Engineer: This site asks a binder to meet acidic and basic side chains crowded around a few hydrophobic ones, mostly on helices, so a charge that suits one neighbour may repel the next. The target is a plasmid stabilization protein from Alphaproteobacteria.

Target sequence: MADIIVSQQAEDDFERLWRTIALDNDDAADRLLRAINVKIERLRIFPEIGRARDDLRPGARGLVHGSYLILYEYDAARDVVTIVTVVEGMRDLDRLF

Starting antibody Fv: VH: QVQLQESGPGLVKPSETLSLTCTVSGFSVSGNDLHWVRQAPGKGLEWLGVIYYNGRTNYNTPFTSRLTISVDTSKNQFSLKLSSVTAADTAVYYCARELSRALLHWGQGTLVTVSS VL: EIVLTQSPDFQSVTPKEKVTITCRASQSVSERLHWYQQKPDQSPKLLIKHATMLDSGIPSRFSGSGSGTDFTLTINSLEAEDAATYYCQQGKSLPSTFGQGTKLEIK

The two are predicted to dock like this:
């Protein structure tokens, strides 16, 4: 199974998303993180299941959860998935360009 | 790279104030929830308190009258002051950064001994 | 204050065995139960957050389960490097609290 590494940028993105929702509803914030985590964990077995997103970042793949795009890279030689960033909508995509 | 590092005197006399500083790099103390945790020699972990991103604090019940946690944004540091210490306050003190209510990033810890 | 009680306090284990550590909360903490590993002379290391979510880089032989009051940390095939003390922590209610710890030693 592949190893999963979360980049510092992605950790900061998850905390920002969590905190924004947690201001109103801690339980909803936790549910979002758990639901996204379920999709990320599939990458241990199916690291290439995410749609190719070279349009956003060369070599990247994406998983979608609701309005969120989880951008990741897979190093097949090392069997490592790196979660690069999490974005929501057009506003967050500006960070990639 | 995220790092937290505790600093301060390793020896404090009874009845005096224990004062520690946590210097951080890789993130700003502004906008983060920052914790102090201690561990007496051979014992378990004890949560002391938190300073939230908005500057509010919450302290564990036994410490509410003796503990102050504060932030210095200009130095990218946060600190702990524990007044009126006794031998029971001898412990390794850790600073930690919270992400989504879990303590993800920890300092290396610093031993403080309370002794005459 | 929510009391977390771990079981066992100590366990001597053989490599490759399955190890189970439990944490019981005195009242519901929902899924806000976190697991830490602490090796001698080291700071605690987050293993599992929110009962079930492995932290970055944690081997998949570690898993967490439970919700409410009863939680379990499982090591499916113990390795020698897993000898450590394990703590649960609840982040639901202030003051935040830790369990008393479970020490695992290699036989």
């Amino acid at each position: 199974m592949a190893d999963i590494i979360v980049s510092q940028q992605a950790e900061d993105d998850f905390e920002r998303l969590w905190r924004t929702i947690a201001l109103d509803n801690d339980d909803a914030a936790d549910r979002l993180l758990r639901a996204i985590n379920v999709k990320i964990e599939r990458l241990r077995i199916f690291p290439e299941i995410g749609r190719a997103r070279d349009d956003l970042r060369p070599g990247a793949r994406g998983l979608v959860h609701g309005s969120y795009l989880i951008l990741y890279e897979y190093d097949a030689a090392r069997d490592v998935v790196t979660i690069v960033t999490v974005v929501e909508g057009m506003r967050d995509l500006d960070r990639l360009f | 790279q995220v790092q937290l590092q505790e600093s301060g005197p390793g020896l404090v006399k009874p009845s005096e104030t224990l004062s520690l500083t946590c210097t951080v790099s890789g993130f700003s103390v502004s906008g983060n929830d920052l914790h102090w945790v201690r561990q007496a020699p051979g014992k378990g972990l004890e949560w002391l308190g938190v300073i939230y991103y908005n500057g509010r604090t919450n302290y564990n019940t036994p410490f509410t009258s003796r503990l102050t946690i504060s932030v210095d944004t200009s130095k990218n540091q946060f600190s702990l002051k524990l007044s009126s210490v006794t031998a029971a306050d001898t412990a390794v003190y850790y600073c930690a950064r919270e992400l989504s209510r879990a303590l993800l990033h920890w300092g290396q810890g610093t031993l403080v001994t309370v002794s005459s | 204050e929510i009391v977390l009680t771990q079981s066992p306090d100590f366990q001597s284990v053989t490599p490759k065995e399955k190890v189970t550590i439990t944490c019981r909360a005195s009242q519901s903490v929902s899924e806000r139960l976190h697991w830490y590993q602490q090796k001698p002379d080291q700071s605690p290391k987050l293993l599992i957050k929110h009962a079930t979510m492995l932290d970055s880089g944690i081997p998949s032989r570690f898993s967490g389960s439970g919700s409410g009051t009863d939680f379990t940390l499982t090591i499916n095939s113990l390795e020698a490097e897993d000898a450590a003390t394990y703590y649960c922590q609840q982040g639901k209610s202030l003051p935040s609290t830790f369990g008393q710890g479970t020490k695992l030693e290699i036989k």

Analyst: All structures and outcomes here are computed predictions, not measurements. Binder residues carry HC or LC for heavy or light chain, and unprefixed residues belong to the target. Numbering is sequential along each chain.

Engineer: What does HC G26N with LC H50K do?

Analyst: It is predicted to destabilize the complex greatly. In the parent, our best design so far, HC G26 has no lasting contact and LC H50 only grazes D30. The variant has no reliable binding geometry, and those sparse contacts don't explain why.

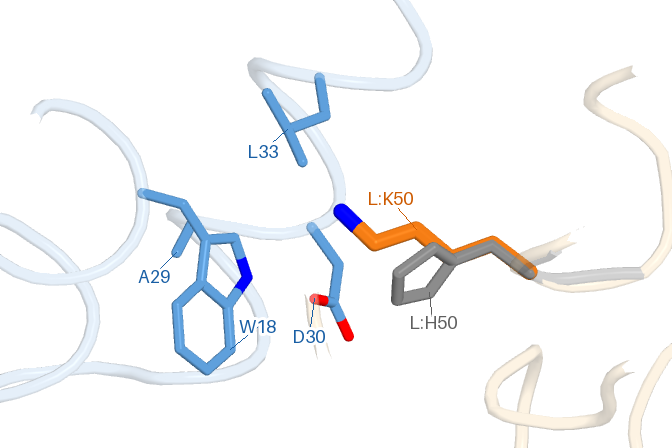
LC H50K overlaid on the earlier pose near W18, D30 and L33, with the old side chain gray, the new one orange and target residues blue. These views use one predicted model apiece and draw its polar contacts as dashes; the description keeps to bonds found in a majority of the models.

Engineer: And HC R101M, in CDR-H3?

Analyst: A large predicted loss. The arginine lies against W18 and forms a salt bridge with D26. With methionine, the binder cannot be placed reliably. It keeps a flexible chain but drops the charge, suggesting that the charge matters.

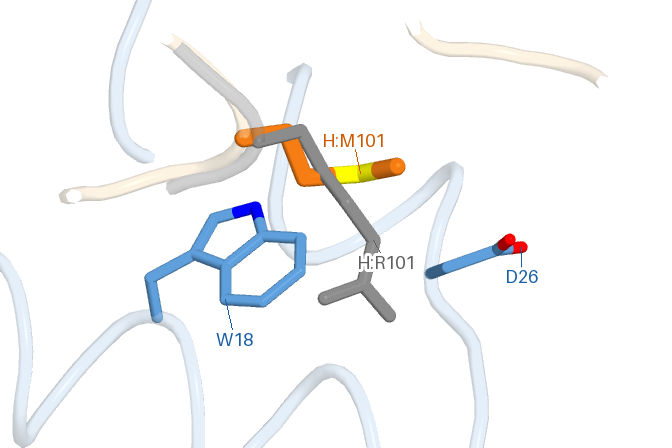
HC R101M with target W18 and D26.

Engineer: How about HC R101H?

Analyst: Predicted affinity is lower. Histidine still rests on W18 but, shorter and mostly neutral, makes no bridge to D26. HC S100 also loses its W18 contact, and LC R32 its hydrogen bond to the D26 backbone.

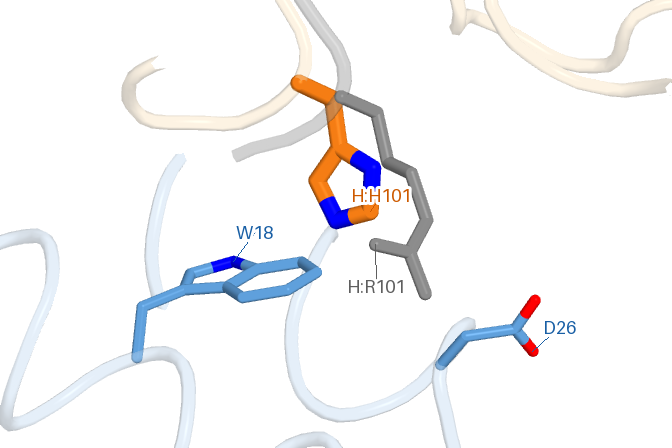
HC R101H beside target W18 and D26.

Engineer: What about HC R101L?

Analyst: Predicted affinity is far lower, with no dependable pose. Leucine could in principle cover W18, but it cannot pair with an acid. As with methionine, hydrophobicity alone seems insufficient.

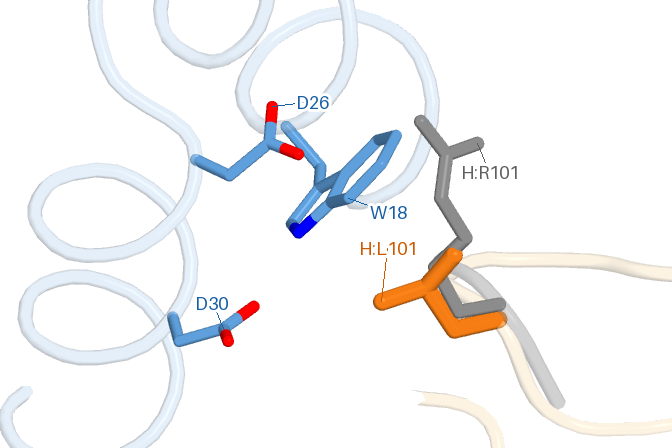
HC R101L with target W18, D26 and D30.

Engineer: What happens with HC S100L and LC E31I?

Analyst: They are predicted to destabilize the complex severely. HC S100 hydrogen-bonds to E15 through both backbone and side chain and touches W18, while LC E31 forms a salt bridge with R34. The replacements remove a hydroxyl and a charge, and no clear pose emerges. Either could be responsible.

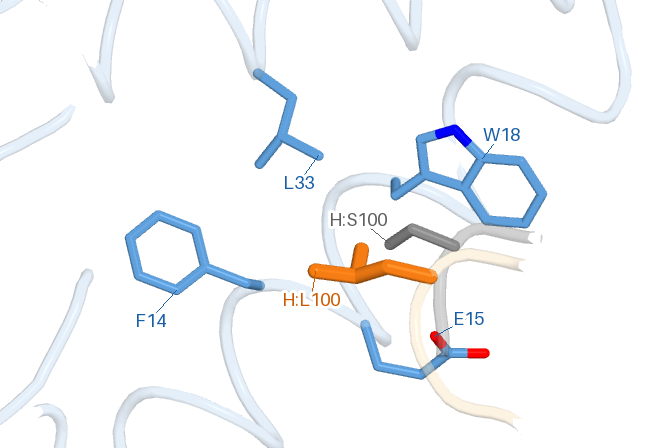
HC S100L among target F14, E15, W18 and L33.

Engineer: And HC S100Y/R101F with LC S56N/K92H?

Analyst: The predicted loss is large. This removes the side chains that bond to E15 and D26, along with the LC K92 salt bridge to D27, and alters LC S56, which hydrogen-bonds to the V6 backbone. The new geometry is uncertain, and the effects can't be separated.

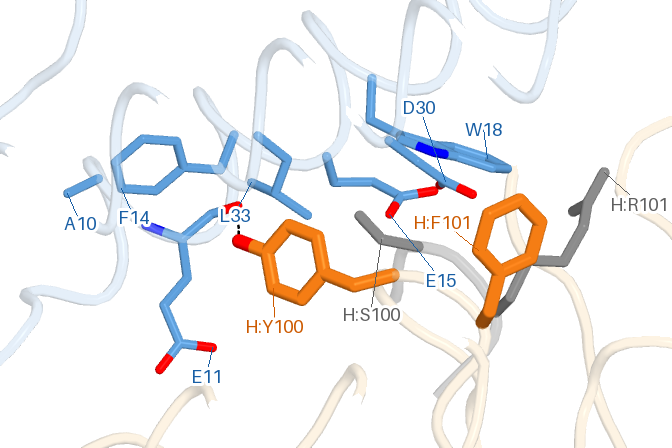
HC S100Y/R101F near target E11, F14, E15, W18 and L33.

Engineer: How does HC H105K with LC S56W fare?

Analyst: It has lower predicted affinity. HC 105 only brushes E11 as either residue. The tryptophan spreads over I4, V6, N37, I40 and E41 but gives up serine's hydrogen bond to the V6 backbone. Broader packing may not repay that bond, though the lysine could also contribute.

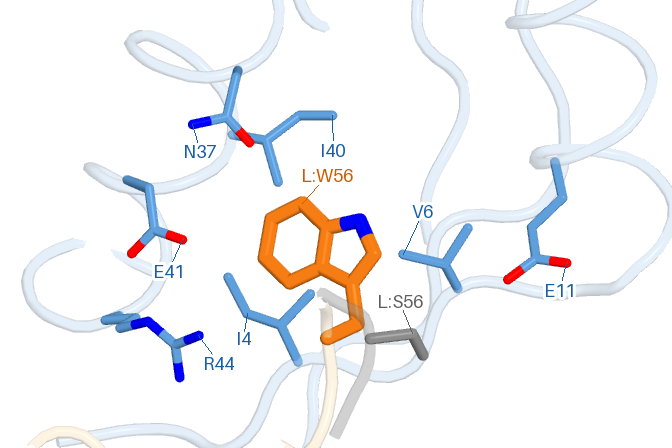
LC S56W with target I4, V6, N37, I40 and E41.

Engineer: What does LC T52D do, in CDR-L2?

Analyst: It is predicted to stabilize the complex, and this design becomes the parent. Threonine has no persistent partner, whereas aspartate forms a salt bridge with R34. A second acid beside that arginine, joining LC E31, plausibly explains the gain. Elsewhere, HC V2 meets Q8, and LC R32 loses its bond to the D26 backbone.

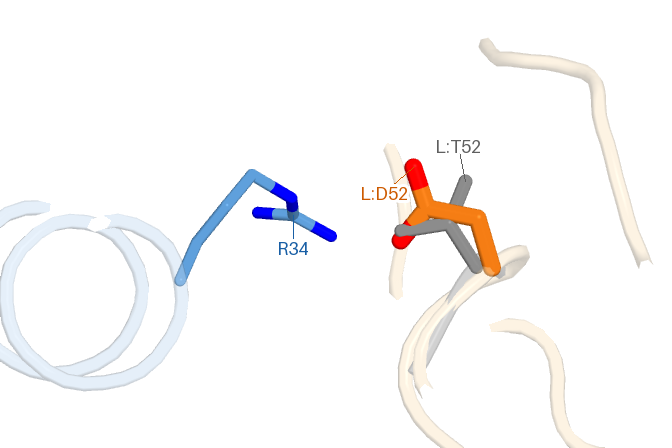
LC T52D with target R34.

Engineer: And HC D33E, in CDR-H1?

Analyst: A predicted loss. Both acids bridge to R19, but the longer glutamate also approaches E15, which probably repels it. The contacts that HC V2 and the HC G26 backbone make with Q8 disappear too.

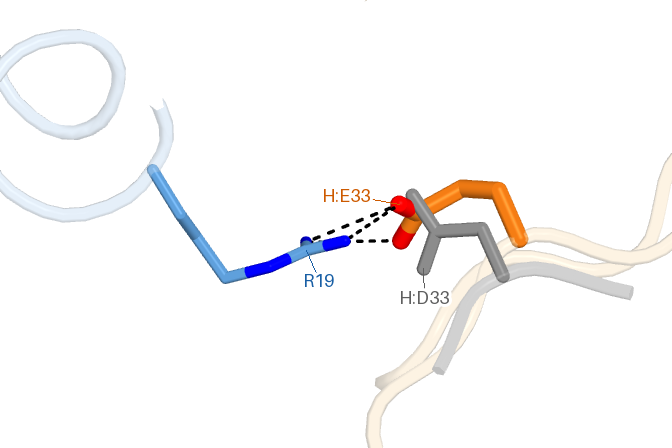
HC D33E with target R19.

Engineer: What comes of LC H50Q/L54R?

Analyst: Predicted affinity is higher, so both changes carry forward. Glutamine keeps the backbone hydrogen bond to R34 and adds a bond to D30. Where leucine hardly reaches E41 and R44, arginine forms a salt bridge with E41, despite the like charge of R44 nearby. Neither change is tested alone here.

Other contacts rearrange. HC Y53 meets R19 and HC R101 pairs with E15, while LC D55 approaches the like-charged E11. HC S100 loses its side-chain bond to E15 and its W18 contact.

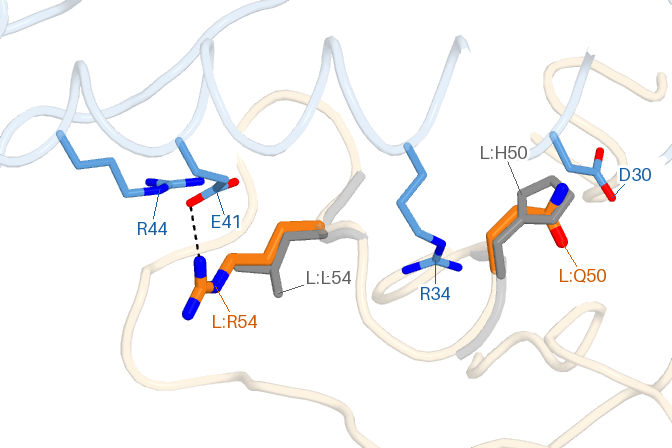
LC H50Q/L54R with target D30, R34, E41 and R44.

Engineer: How about HC Y53T/R97K/R101K with LC Q50H?

Analyst: A predicted gain, making this the parent. HC T53 largely withdraws from R19, HC K97 lacks arginine's bridge to D12, and the restored LC H50 drops the D30 bond. HC K101 stays on W18, shedding both an E15 bridge and an unfavorable approach to R19.

Meanwhile, HC S100 regains its E15 bond and W18 contact, HC L99 reaches E11, and LC D55 no longer crowds that acid. Less repulsion and a better-seated CDR-H3 may outweigh the lost bonds, but no single change can take the credit.

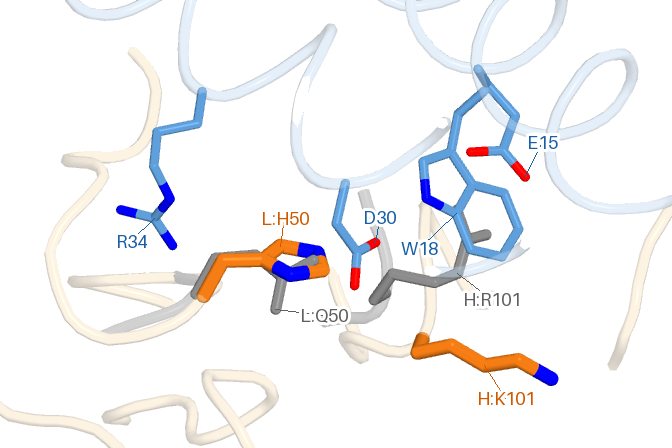
HC R101K and LC Q50H with target E15, W18, D30 and R34.

Engineer: And HC D33E/T53I/E98D with LC K92G?

Analyst: That is predicted to destabilize the complex. HC E33 keeps the R19 bridge, HC D98 adds another, and HC 53 remains marginal. Glycine removes what is now only a faint contact between LC K92 and D27. These contacts don't explain the loss, although HC D33E is also unfavorable alone.

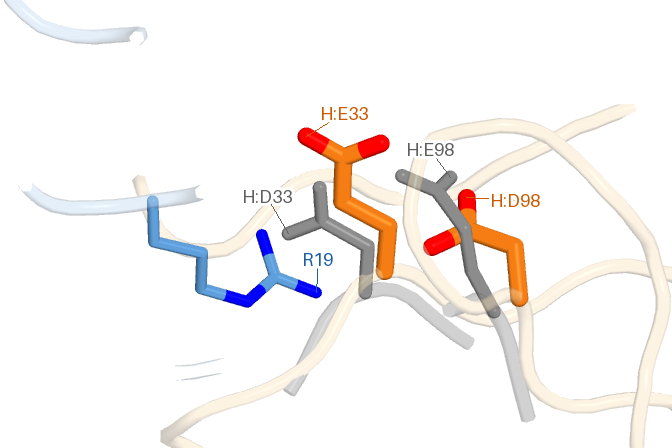
HC D33E/E98D around target R19.

Engineer: What about HC D33E/L99T/S100F/L104A?

Analyst: Predicted affinity is about the same, so the parent stays. Phenylalanine trades serine's side-chain bond for packing across F14, E15, W18 and L33, keeping the backbone bond to E15. HC T99 still touches E11 and E15, and the R19 bridge persists, but alanine loses the HC L104 contact with E11. Gains and losses may cancel.

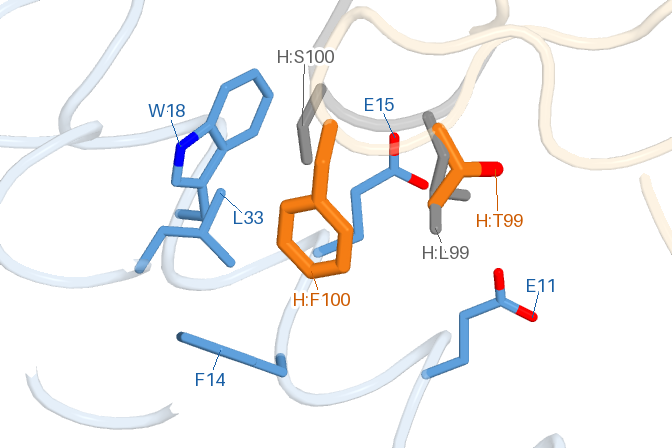
HC L99T/S100F with target E11, F14, E15, W18 and L33.

Engineer: How does HC S100I with LC R32W/M53Q/K92E fare?

Analyst: Predicted affinity is much lower, and no trustworthy pose remains. In the parent, LC R32 bridges to D26 and D30, and LC M53 lies across L33, R34 and N37. Disturbing those contacts, removing the HC S100 hydroxyl or placing an acid near D27 could each contribute.

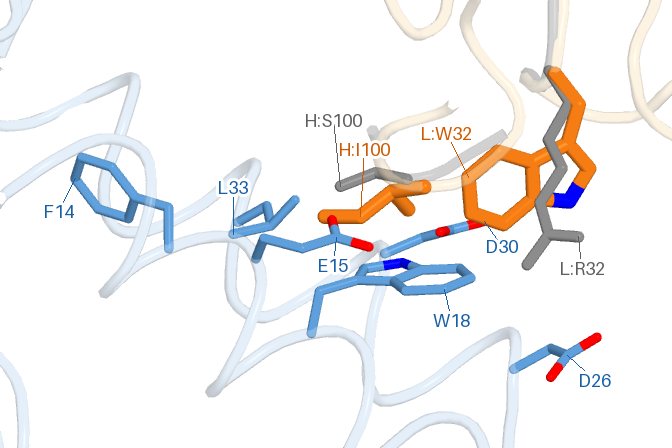
HC S100I and LC R32W overlaid on the earlier pose near target E15, W18, D26 and D30.

Engineer: What does LC R32F do alone?

Analyst: It brings a predicted loss. The bridges to D26 and D30 vanish and the binder shifts, with phenylalanine settling against target L56 and M90. The arginine seems to help hold the binder in register.

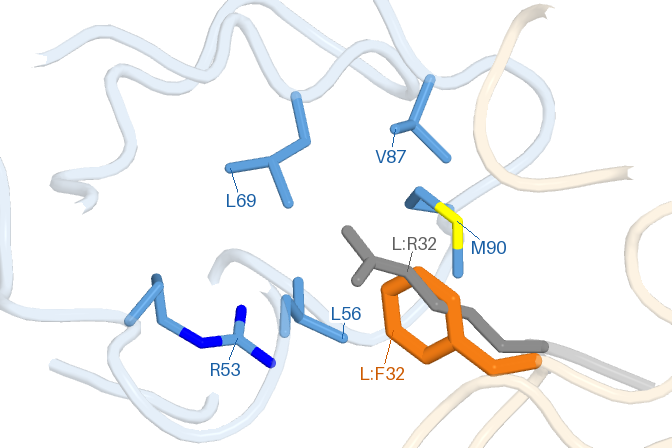
LC R32F near target L56 and M90, with the old binder overlaid on the new pose.

Engineer: And LC R32Y?

Analyst: This too is predicted to destabilize the complex. Tyrosine hydrogen-bonds to the D26 backbone but cannot replace the salt bridges. LC H50 gains a bond to D30, while LC E31 comes unfavorably close to that acid. The patch apparently prefers a positive partner.

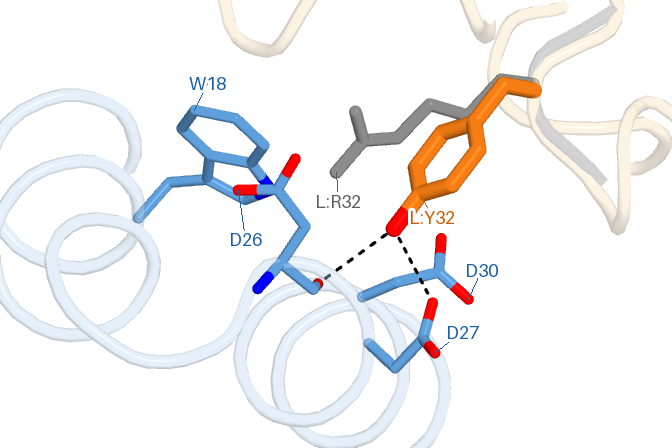
LC R32Y with target W18, D26, D27 and D30.

Engineer: What about HC D33E/S100F/L104A with LC R54L?

Analyst: Predicted affinity is essentially unchanged, and the parent is kept. Phenylalanine again covers F14, E15, W18 and L33, now without the backbone bond. The R19 bridge holds and HC K97 gains one to E15, perhaps offsetting the lost HC L104 packing on E11 and LC R54 bridge to E41.

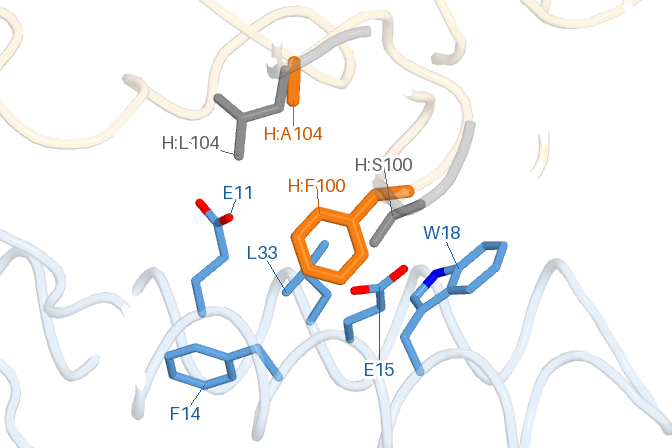
HC S100F/L104A with target E11, F14, E15, W18 and L33.

Engineer: Which design ranks highest overall?

Analyst: The one carrying HC Y53T/R97K/R101K and LC T52D/L54R. Its predicted affinity is far higher than the start's, and its interface is modelled with confidence.

Its sequence: VH: QVQLQESGPGLVKPSETLSLTCTVSGFSVSGNDLHWVRQAPGKGLEWLGVIYTNGRTNYNTPFTSRLTISVDTSKNQFSLKLSSVTAADTAVYYCAKELSKALLHWGQGTLVTVSS VL: EIVLTQSPDFQSVTPKEKVTITCRASQSVSERLHWYQQKPDQSPKLLIKHADMRDSGIPSRFSGSGSGTDFTLTINSLEAEDAATYYCQQGKSLPSTFGQGTKLEIK

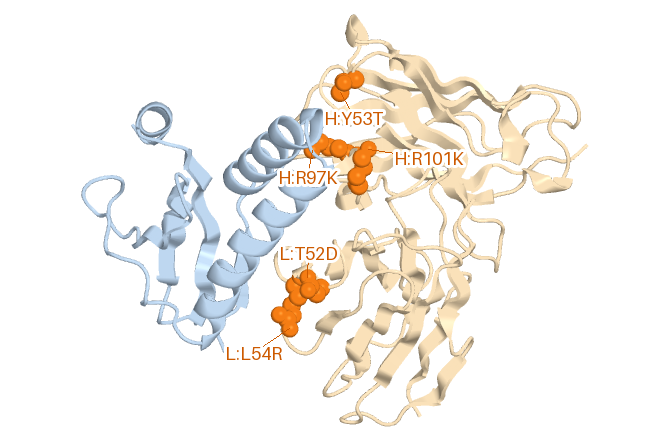
The whole final complex, with the target pale blue, the binder pale orange and side chains that differ from the start as orange spheres.

Engineer: So what does this target want from a binder?

Analyst: The predictions favor charges matched patch by patch: LC R32 against D26 and D30, acids at LC 31 and 52 around R34, and a short acid at HC 33 for R19. LC R54 suits E41, though one combination does about as well without it.

In CDR-H3, they favor a long, positive side chain at HC 101 against W18, with HC L99, L104 and H105 covering E11. HC 100 takes serine to bond with E15, while phenylalanine is tolerated alongside other changes. LC M53 supplies packing around L33, and the small LC S56 and G57 hydrogen-bond to the target strand at V6 and I4.

They argue against aromatics at LC 32, neutral replacements at HC 101 and lengthening HC 33 on its own. Bulk at LC 56 and aliphatic branching at HC 100 also look risky, although those appear only in combinations.